The target is glycine cleavage system H protein from Anaeromyxobacter dehalogenans.

Target sequence: MEIPEDLRYTREHEWARRKGSAIVVGITDFAQQQLGDVVYVELPDVGDPVKKGESFGVVESTKAVSELFAPISGKVIEVNDPLSDAPETINEDPYEEGWMITIEPSDPKDLEALMDAAAYKAFVEEQE

Starting antibody Fv, numbered sequentially along each chain: VH: EVTLKESGPALVKPTQTLTLTCTFSGFSEPLSQIIAGWIRQPPGKALEWLANIFNEPLKRYNPSLKNRLTISKDTSKNQVVLTMTNMDPVDTATYYCARVFQGNFIVWGQGTMVTVSS VL: DIQMTQSPSSLSASVGDRVTITCLASEDINGKLAWYQQKPGKAPKLLIYAASTLQSGVPSRFSGSGSGTDYTLTISSLQPEDFATYYCQQARKHPLTFGGGTKVEIK

Backbone model:
Amino acid sequence: MEIPEDLRYTREHEWARRKGSAIVVGITDFAQQQLGDVVYVELPDVGDPVKKGESFGVVESTKAVSELFAPISGKVIEVNDPLSDAPETINEDPYEEGWMITIEPSDPKDLEALMDAAAYKAFVEEQE
Amino acid sequence: EVTLKESGPALVKPTQTLTLTCTFSGFSEPLSQIIAGWIRQPPGKALEWLANIFNEPLKRYNPSLKNRLTISKDTSKNQVVLTMTNMDPVDTATYYCARVFQGNFIVWGQGTMVTVSS
Amino acid sequence: DIQMTQSPSSLSASVGDRVTITCLASEDINGKLAWYQQKPGKAPKLLIYAASTLQSGVPSRFSGSGSGTDYTLTISSLQPEDFATYYCQQARKHPLTFGGGTKVEIK
Repeated sequence: MEIPEDLRYTREHEWARRKGSAIVVGITDFAQQQLGDVVYVELPDVGDPVKKGESFGVVESTKAVSELFAPISGKVIEVNDPLSDAPETINEDPYEEGWMITIEPSDPKDLEALMDAAAYKAFVEEQE
Repeated sequence: EVTLKESGPALVKPTQTLTLTCTFSGFSEPLSQIIAGWIRQPPGKALEWLANIFNEPLKRYNPSLKNRLTISKDTSKNQVVLTMTNMDPVDTATYYCARVFQGNFIVWGQGTMVTVSS
Repeated sequence: DIQMTQSPSSLSASVGDRVTITCLASEDINGKLAWYQQKPGKAPKLLIYAASTLQSGVPSRFSGSGSGTDYTLTISSLQPEDFATYYCQQARKHPLTFGGGTKVEIK
């Protein structure tokens, strides 16, 4: 199970990466392992508002339908459109090509309140 | 034995608001984990998608009807509700609810015929 | 919006015939195509999804093929219970859209 050191994490297994003034969001390697084969993803449109802790999209696997939760509040400025055609990219490369949305944050400091890699690792191990 | 059952008025007058309810029964998953949708079919015509819902932030509407449609869930009653305002005779159709998976309608209700006339 | 064009709009066939129905999308839908069967007075029933995957409980005489914009439903040996109207539906983009239908009638 891979947990990159440079990311921030939610209790719902989303990751957040700083990219300039924006935040890139996806789901963790742990999350994609728990979901199994991803067969469909529905993401918001560019320009849509998102609120911390509320759903921004849905992921469907062969096993379950799961919500995608926003790690921070802001506005969607970029969406990974290729995922709609190749949702298995989420399983294959969750931290790079499997990114989902880019958020222009309402408050850039909100990223600092999320778990770091060490905290997230401890959190995941408690779930076992 | 999974079922979806639509209920609502058979006759609506022009300009009135239509409210339809879809009751989910027999599914192993709770309604909170199911994507639901509504589709209509005018007599002798093709199917038209109306709306999908997973939860309140995750709704989609047919943009040609967006200003007239509201979709919601009442998970305590295993019900999905569709409201359509300003009904017109051209809205006469059979209305179906369905379970949605991967954008496909995998289980359908029996449908309910709604006639709009004065 | 993605327009789905079915052909033919109707056809007549005999029991045992091989029947082919086509569905054309106005843009690439990357195999995100479903087929439904609808009998008079009944709700549609899913037959095939993802262009070629047979829904559980659907007889093996039904098959789907195609890619890009062009898709085909084939019934290899038509049975009496197969006289119905068939619809395609794309799942690539919202709004989700259906073809106009193909009515299969007994000759």

All structures and binding effects here are computed estimates, untested by experiment.

## Step 1: VH 33 and 101

Problem: What would you expect from isoleucine in place of VH Gln33 and glutamine in place of VH Phe101? Gln33 grazes target Val65, while Phe101 rests against target Glu60 and Val65.

Solution: Expect much weaker binding. No reliable pose emerges, perhaps because glutamine cannot replace the ring's broad nonpolar surface. The starting design remains the reference, the best so far.

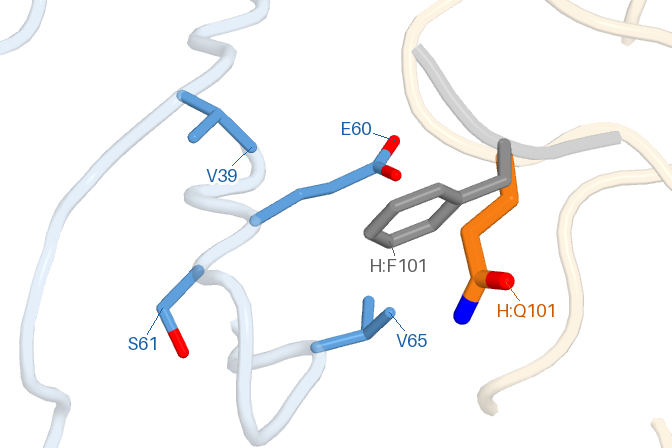
Glutamine in place of VH Phe101 near target Glu60 and Val65, with the old side chain gray, the new orange and target residues blue. The close-ups each come from a single predicted structure, whose polar contacts are dashed; the discussion ignores those that don't recur across predictions.

## Step 2: VH 33 and 35, VL 91

Problem: Does the hold change with aspartate in place of VH Gln33, tyrosine in place of VH Ile35 and glutamate in place of VL Ala91? Ile35 contacts target Glu60 and Val65; Gln33 and Ala91 brush target Val65 and Tyr40, respectively.

Solution: Yes, the predicted hold is far weaker, with no dependable pose. This acidic surface may repel the added carboxylates.

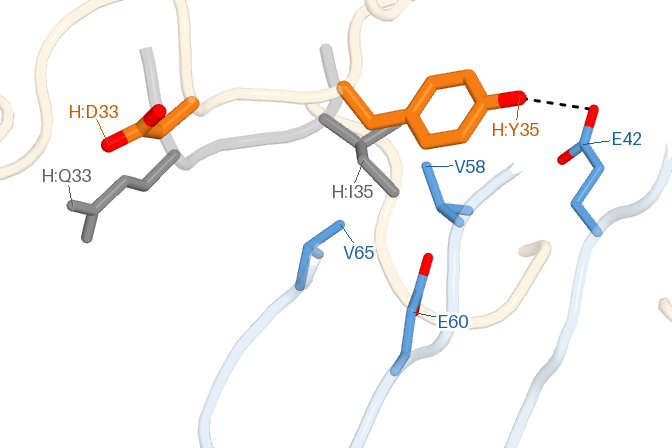
Tyrosine in place of VH Ile35 and aspartate in place of VH Gln33, with target Glu42, Glu60 and Val65.

## Step 3: VL 32 and 92

Problem: Is histidine in place of both VL Lys32 and VL Arg92 likely to hurt? Lys32 hydrogen-bonds to the backbone of target Ser84, and Arg92 forms a salt bridge with target Asp85.

Solution: Yes, it likely hurts badly. No convincing complex forms. Histidine, shorter and mostly neutral, probably pairs poorly with target Asp85.

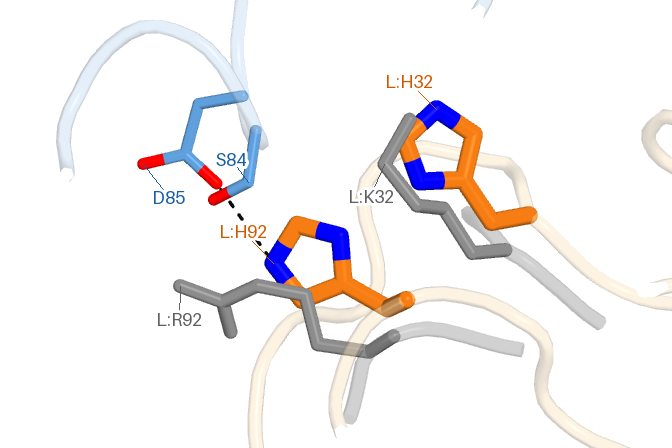
Histidine in place of VL Lys32 and Arg92, with target Ser84 and Asp85.

## Step 4: VH 57 and 102

Problem: What should follow from isoleucine in place of VH Pro57 and alanine in place of VH Gln102? Pro57 touches target Ser55. Gln102 lies against target Val39 and Tyr40, its backbone hydrogen-bonding to target Glu60.

Solution: Expect slightly stronger binding; both swaps enter the reference. Ile57 also reaches target Glu54, while Ala102 keeps the Tyr40 contact and backbone bond, suggesting that glutamine's long side chain is dispensable.

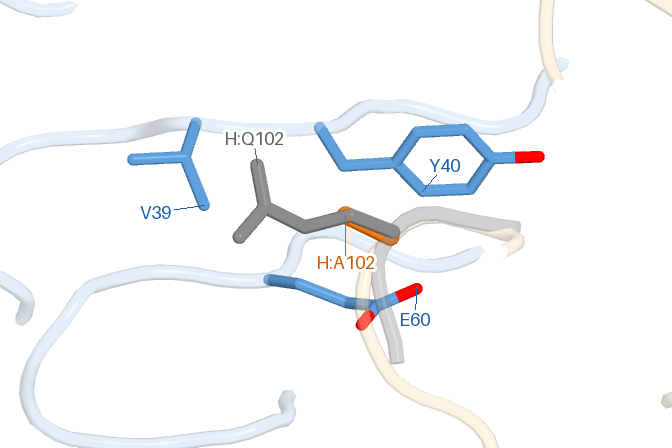
Alanine in place of VH Gln102, with target Val39, Tyr40 and Glu60.

## Step 5: VH 35, VL 32

Problem: Does the binder hold differently with aspartate in place of VH Ile35 and tyrosine in place of VL Lys32? Ile35 sits against target Glu60 and Val65; Lys32 now only skims target Ser84 and Asp85.

Solution: Yes, modelled binding falls sharply, leaving no trustworthy pose. Adding negative charge and removing positive charge near target carboxylates could both contribute.

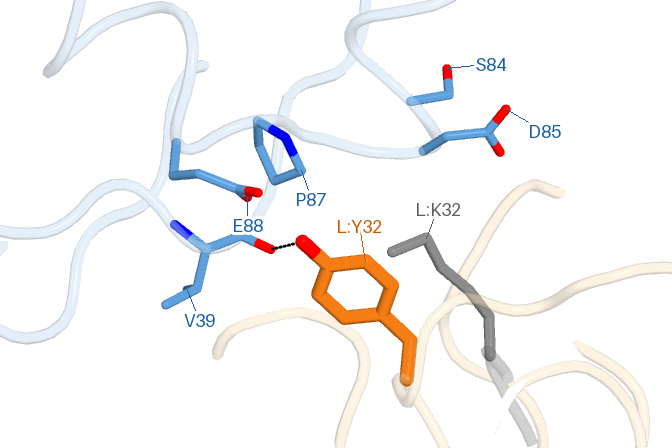
Tyrosine in place of VL Lys32, with target Ser84 and Asp85.

## Step 6: VH 35 and 60, VL 94

Problem: Would it hurt to put tyrosine in place of VH Ile35 and lysine in place of both VH Arg60 and VL His94? Ile35 meets target Glu60 and Val65, Arg60 pairs with target Glu42, and His94 grazes target Tyr40 and Glu42.

Solution: Yes, predicted binding weakens. All three new residues engage target Glu42, but VH Phe54 and Ile57 lose contacts. The bulky tyrosine may shift the fit, outweighing the new bonds.

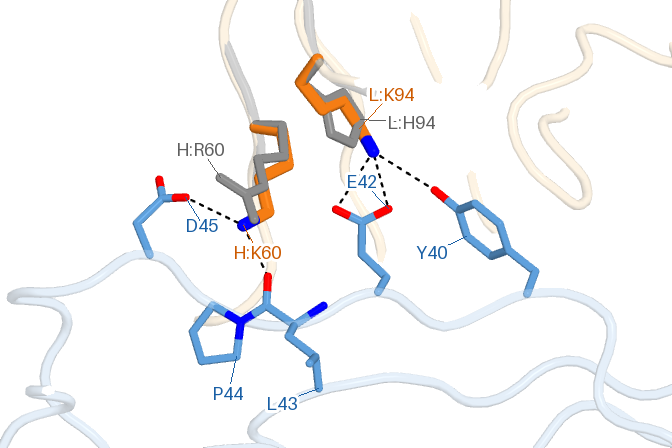
Lysine in place of VH Arg60 and VL His94, with target Tyr40, Glu42 and Asp45, the old binder overlaid on the new pose.

## Step 7: VH 57, VL 30

Problem: What would you expect from asparagine in place of VH Ile57 and serine in place of VL Asn30? Ile57 contacts target Glu54 and Ser55; Asn30 hydrogen-bonds to target Asp85.

Solution: Expect roughly unchanged binding, so the reference stands. Ser30 preserves the bond, and Asn57's lighter touch suggests that the packing there contributes little.

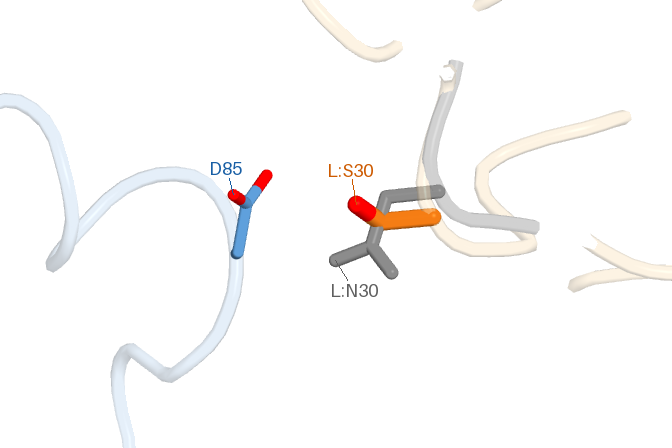
Serine in place of VL Asn30, with target Asp85.

## Step 8: VH 60, VL 91

Problem: Does the grip change with leucine in place of VH Arg60 and phenylalanine in place of VL Ala91? Arg60 makes a salt bridge to target Glu42; Ala91 scarcely reaches target Tyr40.

Solution: Yes, the computed grip is far weaker. Leu60 still touches Glu42 but cannot pair with its charge, a likely cost. Phe91 finds no lasting target contact.

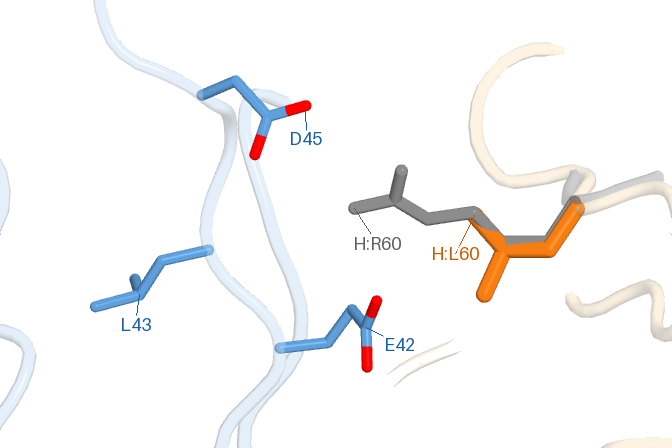
Leucine in place of VH Arg60, with target Glu42 and Asp45.

## Step 9: VH 55 and 57, VL 31

Problem: Is harm likely from serine in place of VH Asn55, proline in place of VH Ile57 and lysine in place of VL Gly31? Asn55 hydrogen-bonds to target Glu67, Ile57 meets target Glu54 and Ser55, and Gly31 has no consistent target partner.

Solution: No, predicted binding stays about the same, and the reference is kept. Serine's hydroxyl maintains the Glu67 bond. VH Arg60 regains a salt bridge to target Asp45, possibly offsetting VL Asn30's release of target Asp85.

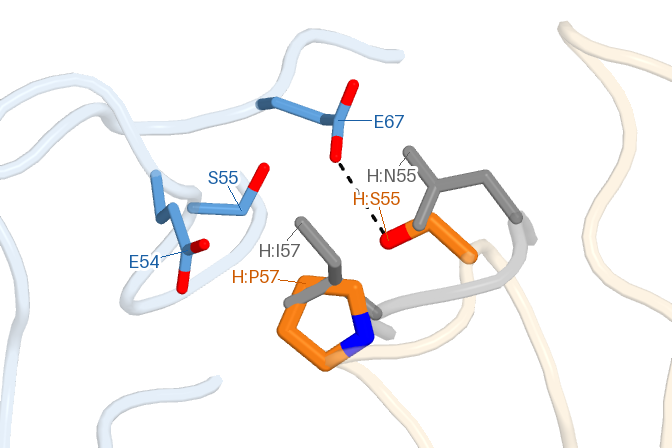
Serine in place of VH Asn55 and proline in place of VH Ile57, with target Glu54, Ser55 and Glu67.

## Step 10: VL 92 and 94

Problem: What should lysine in place of VL Arg92 and valine in place of VL His94 do? Arg92 pairs with target Asp85; His94 brushes target Tyr40 and Glu42.

Solution: Expect much weaker binding, with no reliable pose. Positive charge survives, so arginine's forked tip or histidine's ring may matter.

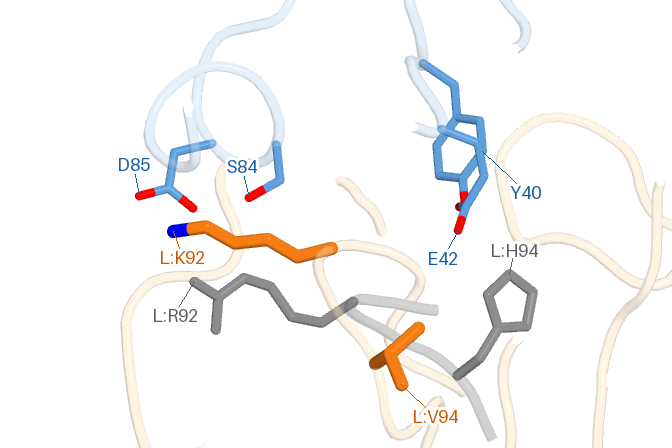
Lysine in place of VL Arg92 and valine in place of VL His94, with target Tyr40, Glu42 and Asp85.

## Step 11: VH 55 and 57, VL 92

Problem: Does the hold differ with proline in place of VH Asn55, glycine in place of VH Ile57 and lysine in place of VL Arg92? Asn55 bonds to target Glu67, Ile57 contacts target Glu54 and Ser55, and Arg92 pairs with target Asp85.

Solution: Yes, the predicted hold is far poorer. Lys92 keeps the salt bridge, but Pro55 loses the hydrogen bond and neighboring contacts rearrange. Rigid proline and flexible glycine may reshape this loop, CDR-H2.

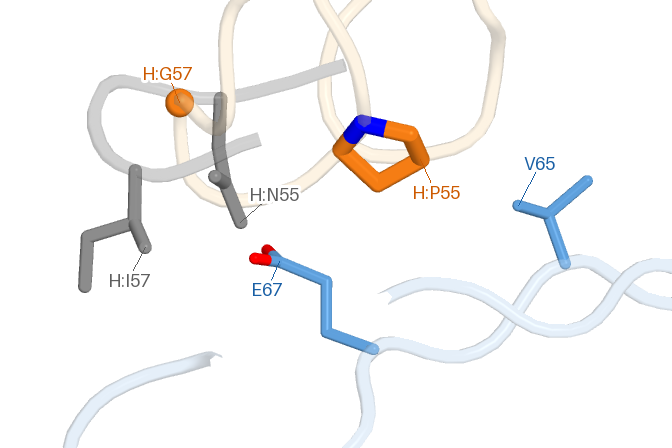
Proline in place of VH Asn55 and glycine in place of VH Ile57, with target Val65 and Glu67, the old binder overlaid on the new pose.

## Step 12: VH 57 and 102

Problem: Might proline in place of VH Ile57 and valine in place of VH Ala102 hurt? Ile57 touches target Glu54 and Ser55; Ala102 contacts target Tyr40 and bonds through its backbone to target Glu60.

Solution: Yes, predicted binding suffers greatly, and no credible pose appears. Only Val102 distinguishes this variant from the start, implicating valine. Branching beside the backbone may obstruct the Glu60 bond.

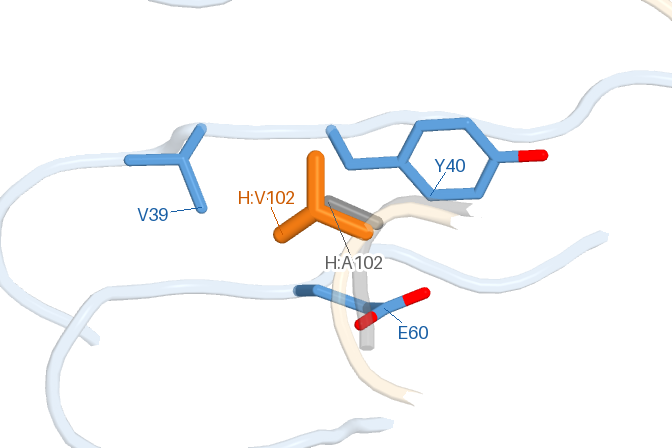
Valine in place of VH Ala102, with target Val39, Tyr40 and Glu60.

## Step 13: VH 28, 55 and 60

Problem: What would you expect from phenylalanine in place of VH Ser28, threonine in place of VH Asn55 and lysine in place of VH Arg60? Ser28 lacks a stable target contact, Asn55 bonds to target Glu67, and Arg60 pairs with target Glu42.

Solution: Expect stronger binding; all three swaps join the reference. Thr55 rests against Glu67, Lys60 retains the salt bridge, and Phe28 stays unengaged. Broader packing by VH Phe54 and Phe101 may explain the gain, though no single swap can be credited.

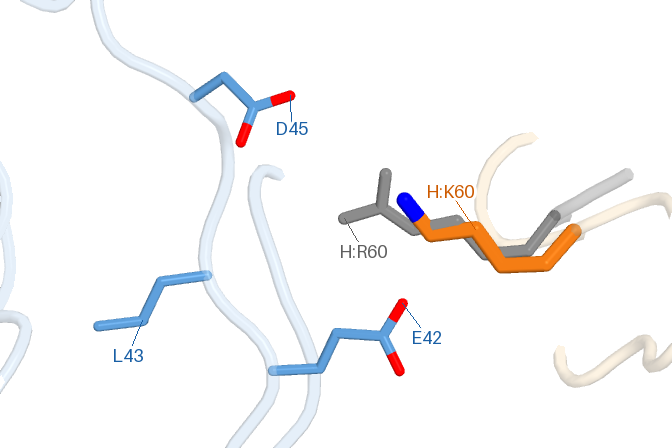
Lysine in place of VH Arg60, with target Glu42 and Asp45.

## Step 14: VH 33 and 101

Problem: Does the binder grip differently with tryptophan in place of VH Gln33 and histidine in place of VH Phe101? Gln33 grazes target Val65; Phe101 covers target Val39, Glu60, Ser61 and Val65.

Solution: Yes, the modelled grip weakens greatly, with no dependable pose. Histidine may be too polar here, or tryptophan too bulky.

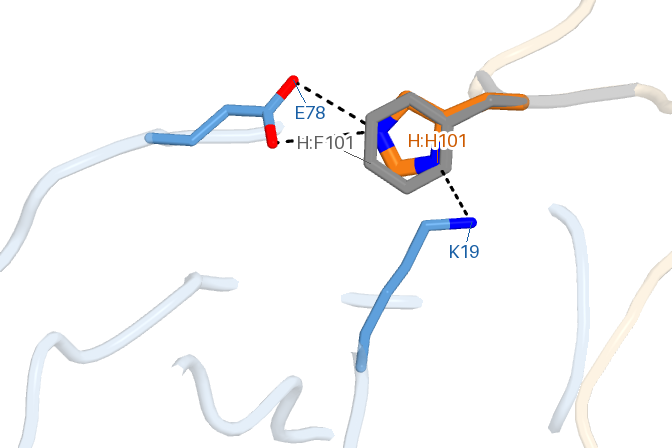
Histidine in place of VH Phe101, with target Lys19 and Glu78, the old binder overlaid on the new pose.

## Step 15: VH 57 and 103

Problem: Are arginine in place of VH Ile57 and leucine in place of VH Gly103 likely to hurt? Ile57 touches target Glu54; Gly103 makes no persistent target contact.

Solution: No, they are predicted to help, and both enter the reference. Arg57 forms a salt bridge with target Glu67, and Leu103 settles against target Tyr40. Charge pairing and nonpolar packing may both contribute.

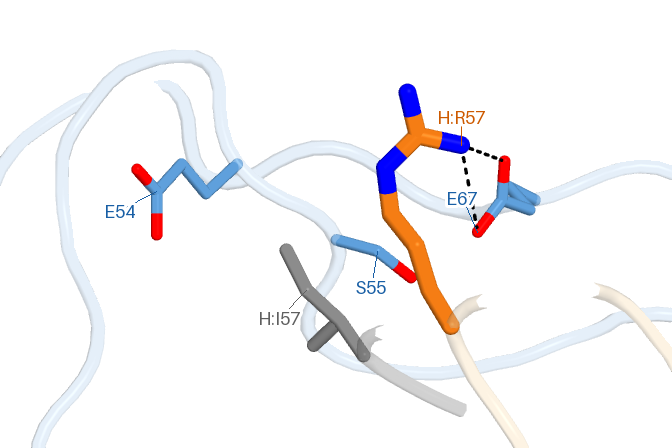
Arginine in place of VH Ile57, with target Glu54, Ser55 and Glu67.

## What the predictions favor

The best design carries VH Phe28, Thr55, Arg57, Lys60, Ala102 and Leu103, and is predicted to bind far better than the start: VH: EVTLKESGPALVKPTQTLTLTCTFSGFFEPLSQIIAGWIRQPPGKALEWLANIFTERLKKYNPSLKNRLTISKDTSKNQVVLTMTNMDPVDTATYYCARVFALNFIVWGQGTMVTVSS VL: DIQMTQSPSSLSASVGDRVTITCLASEDINGKLAWYQQKPGKAPKLLIYAASTLQSGVPSRFSGSGSGTDYTLTISSLQPEDFATYYCQQARKHPLTFGGGTKVEIK

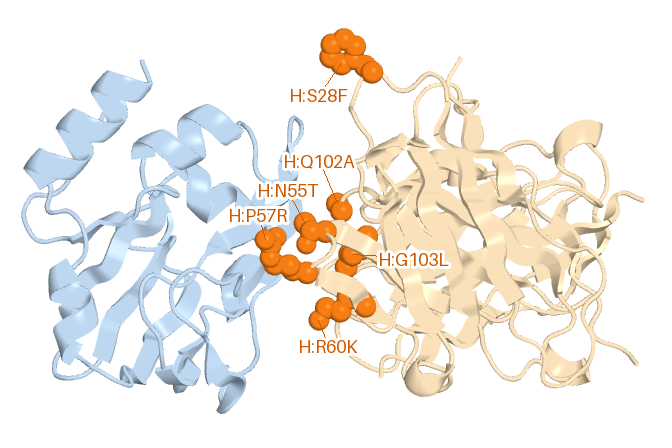
The final complex, with the target pale blue, the binder pale orange and side chains differing from the start as orange spheres.

The predictions favor positive side chains facing the target's carboxylates: VH Lys60 at Glu42, VH Arg57 at Glu67 and VL Arg92, supported by Lys32, at Asp85. A small hydrogen-bonding residue suits VH 55.

Around target Val39, Tyr40, Val58 and Val65, they favor nonpolar packing from VH Ile35, Phe54, Leu58, Phe101 and Leu103, with compact VH Ala102 offering its backbone to target Glu60.

They disfavor valine at VH 102. Judging from combined swaps only, they also disfavor adding acidic residues, removing the charge at VH 60, pairing VH Pro55 with Gly57, and replacing VH Ile35, VH Phe101 or VL Arg92.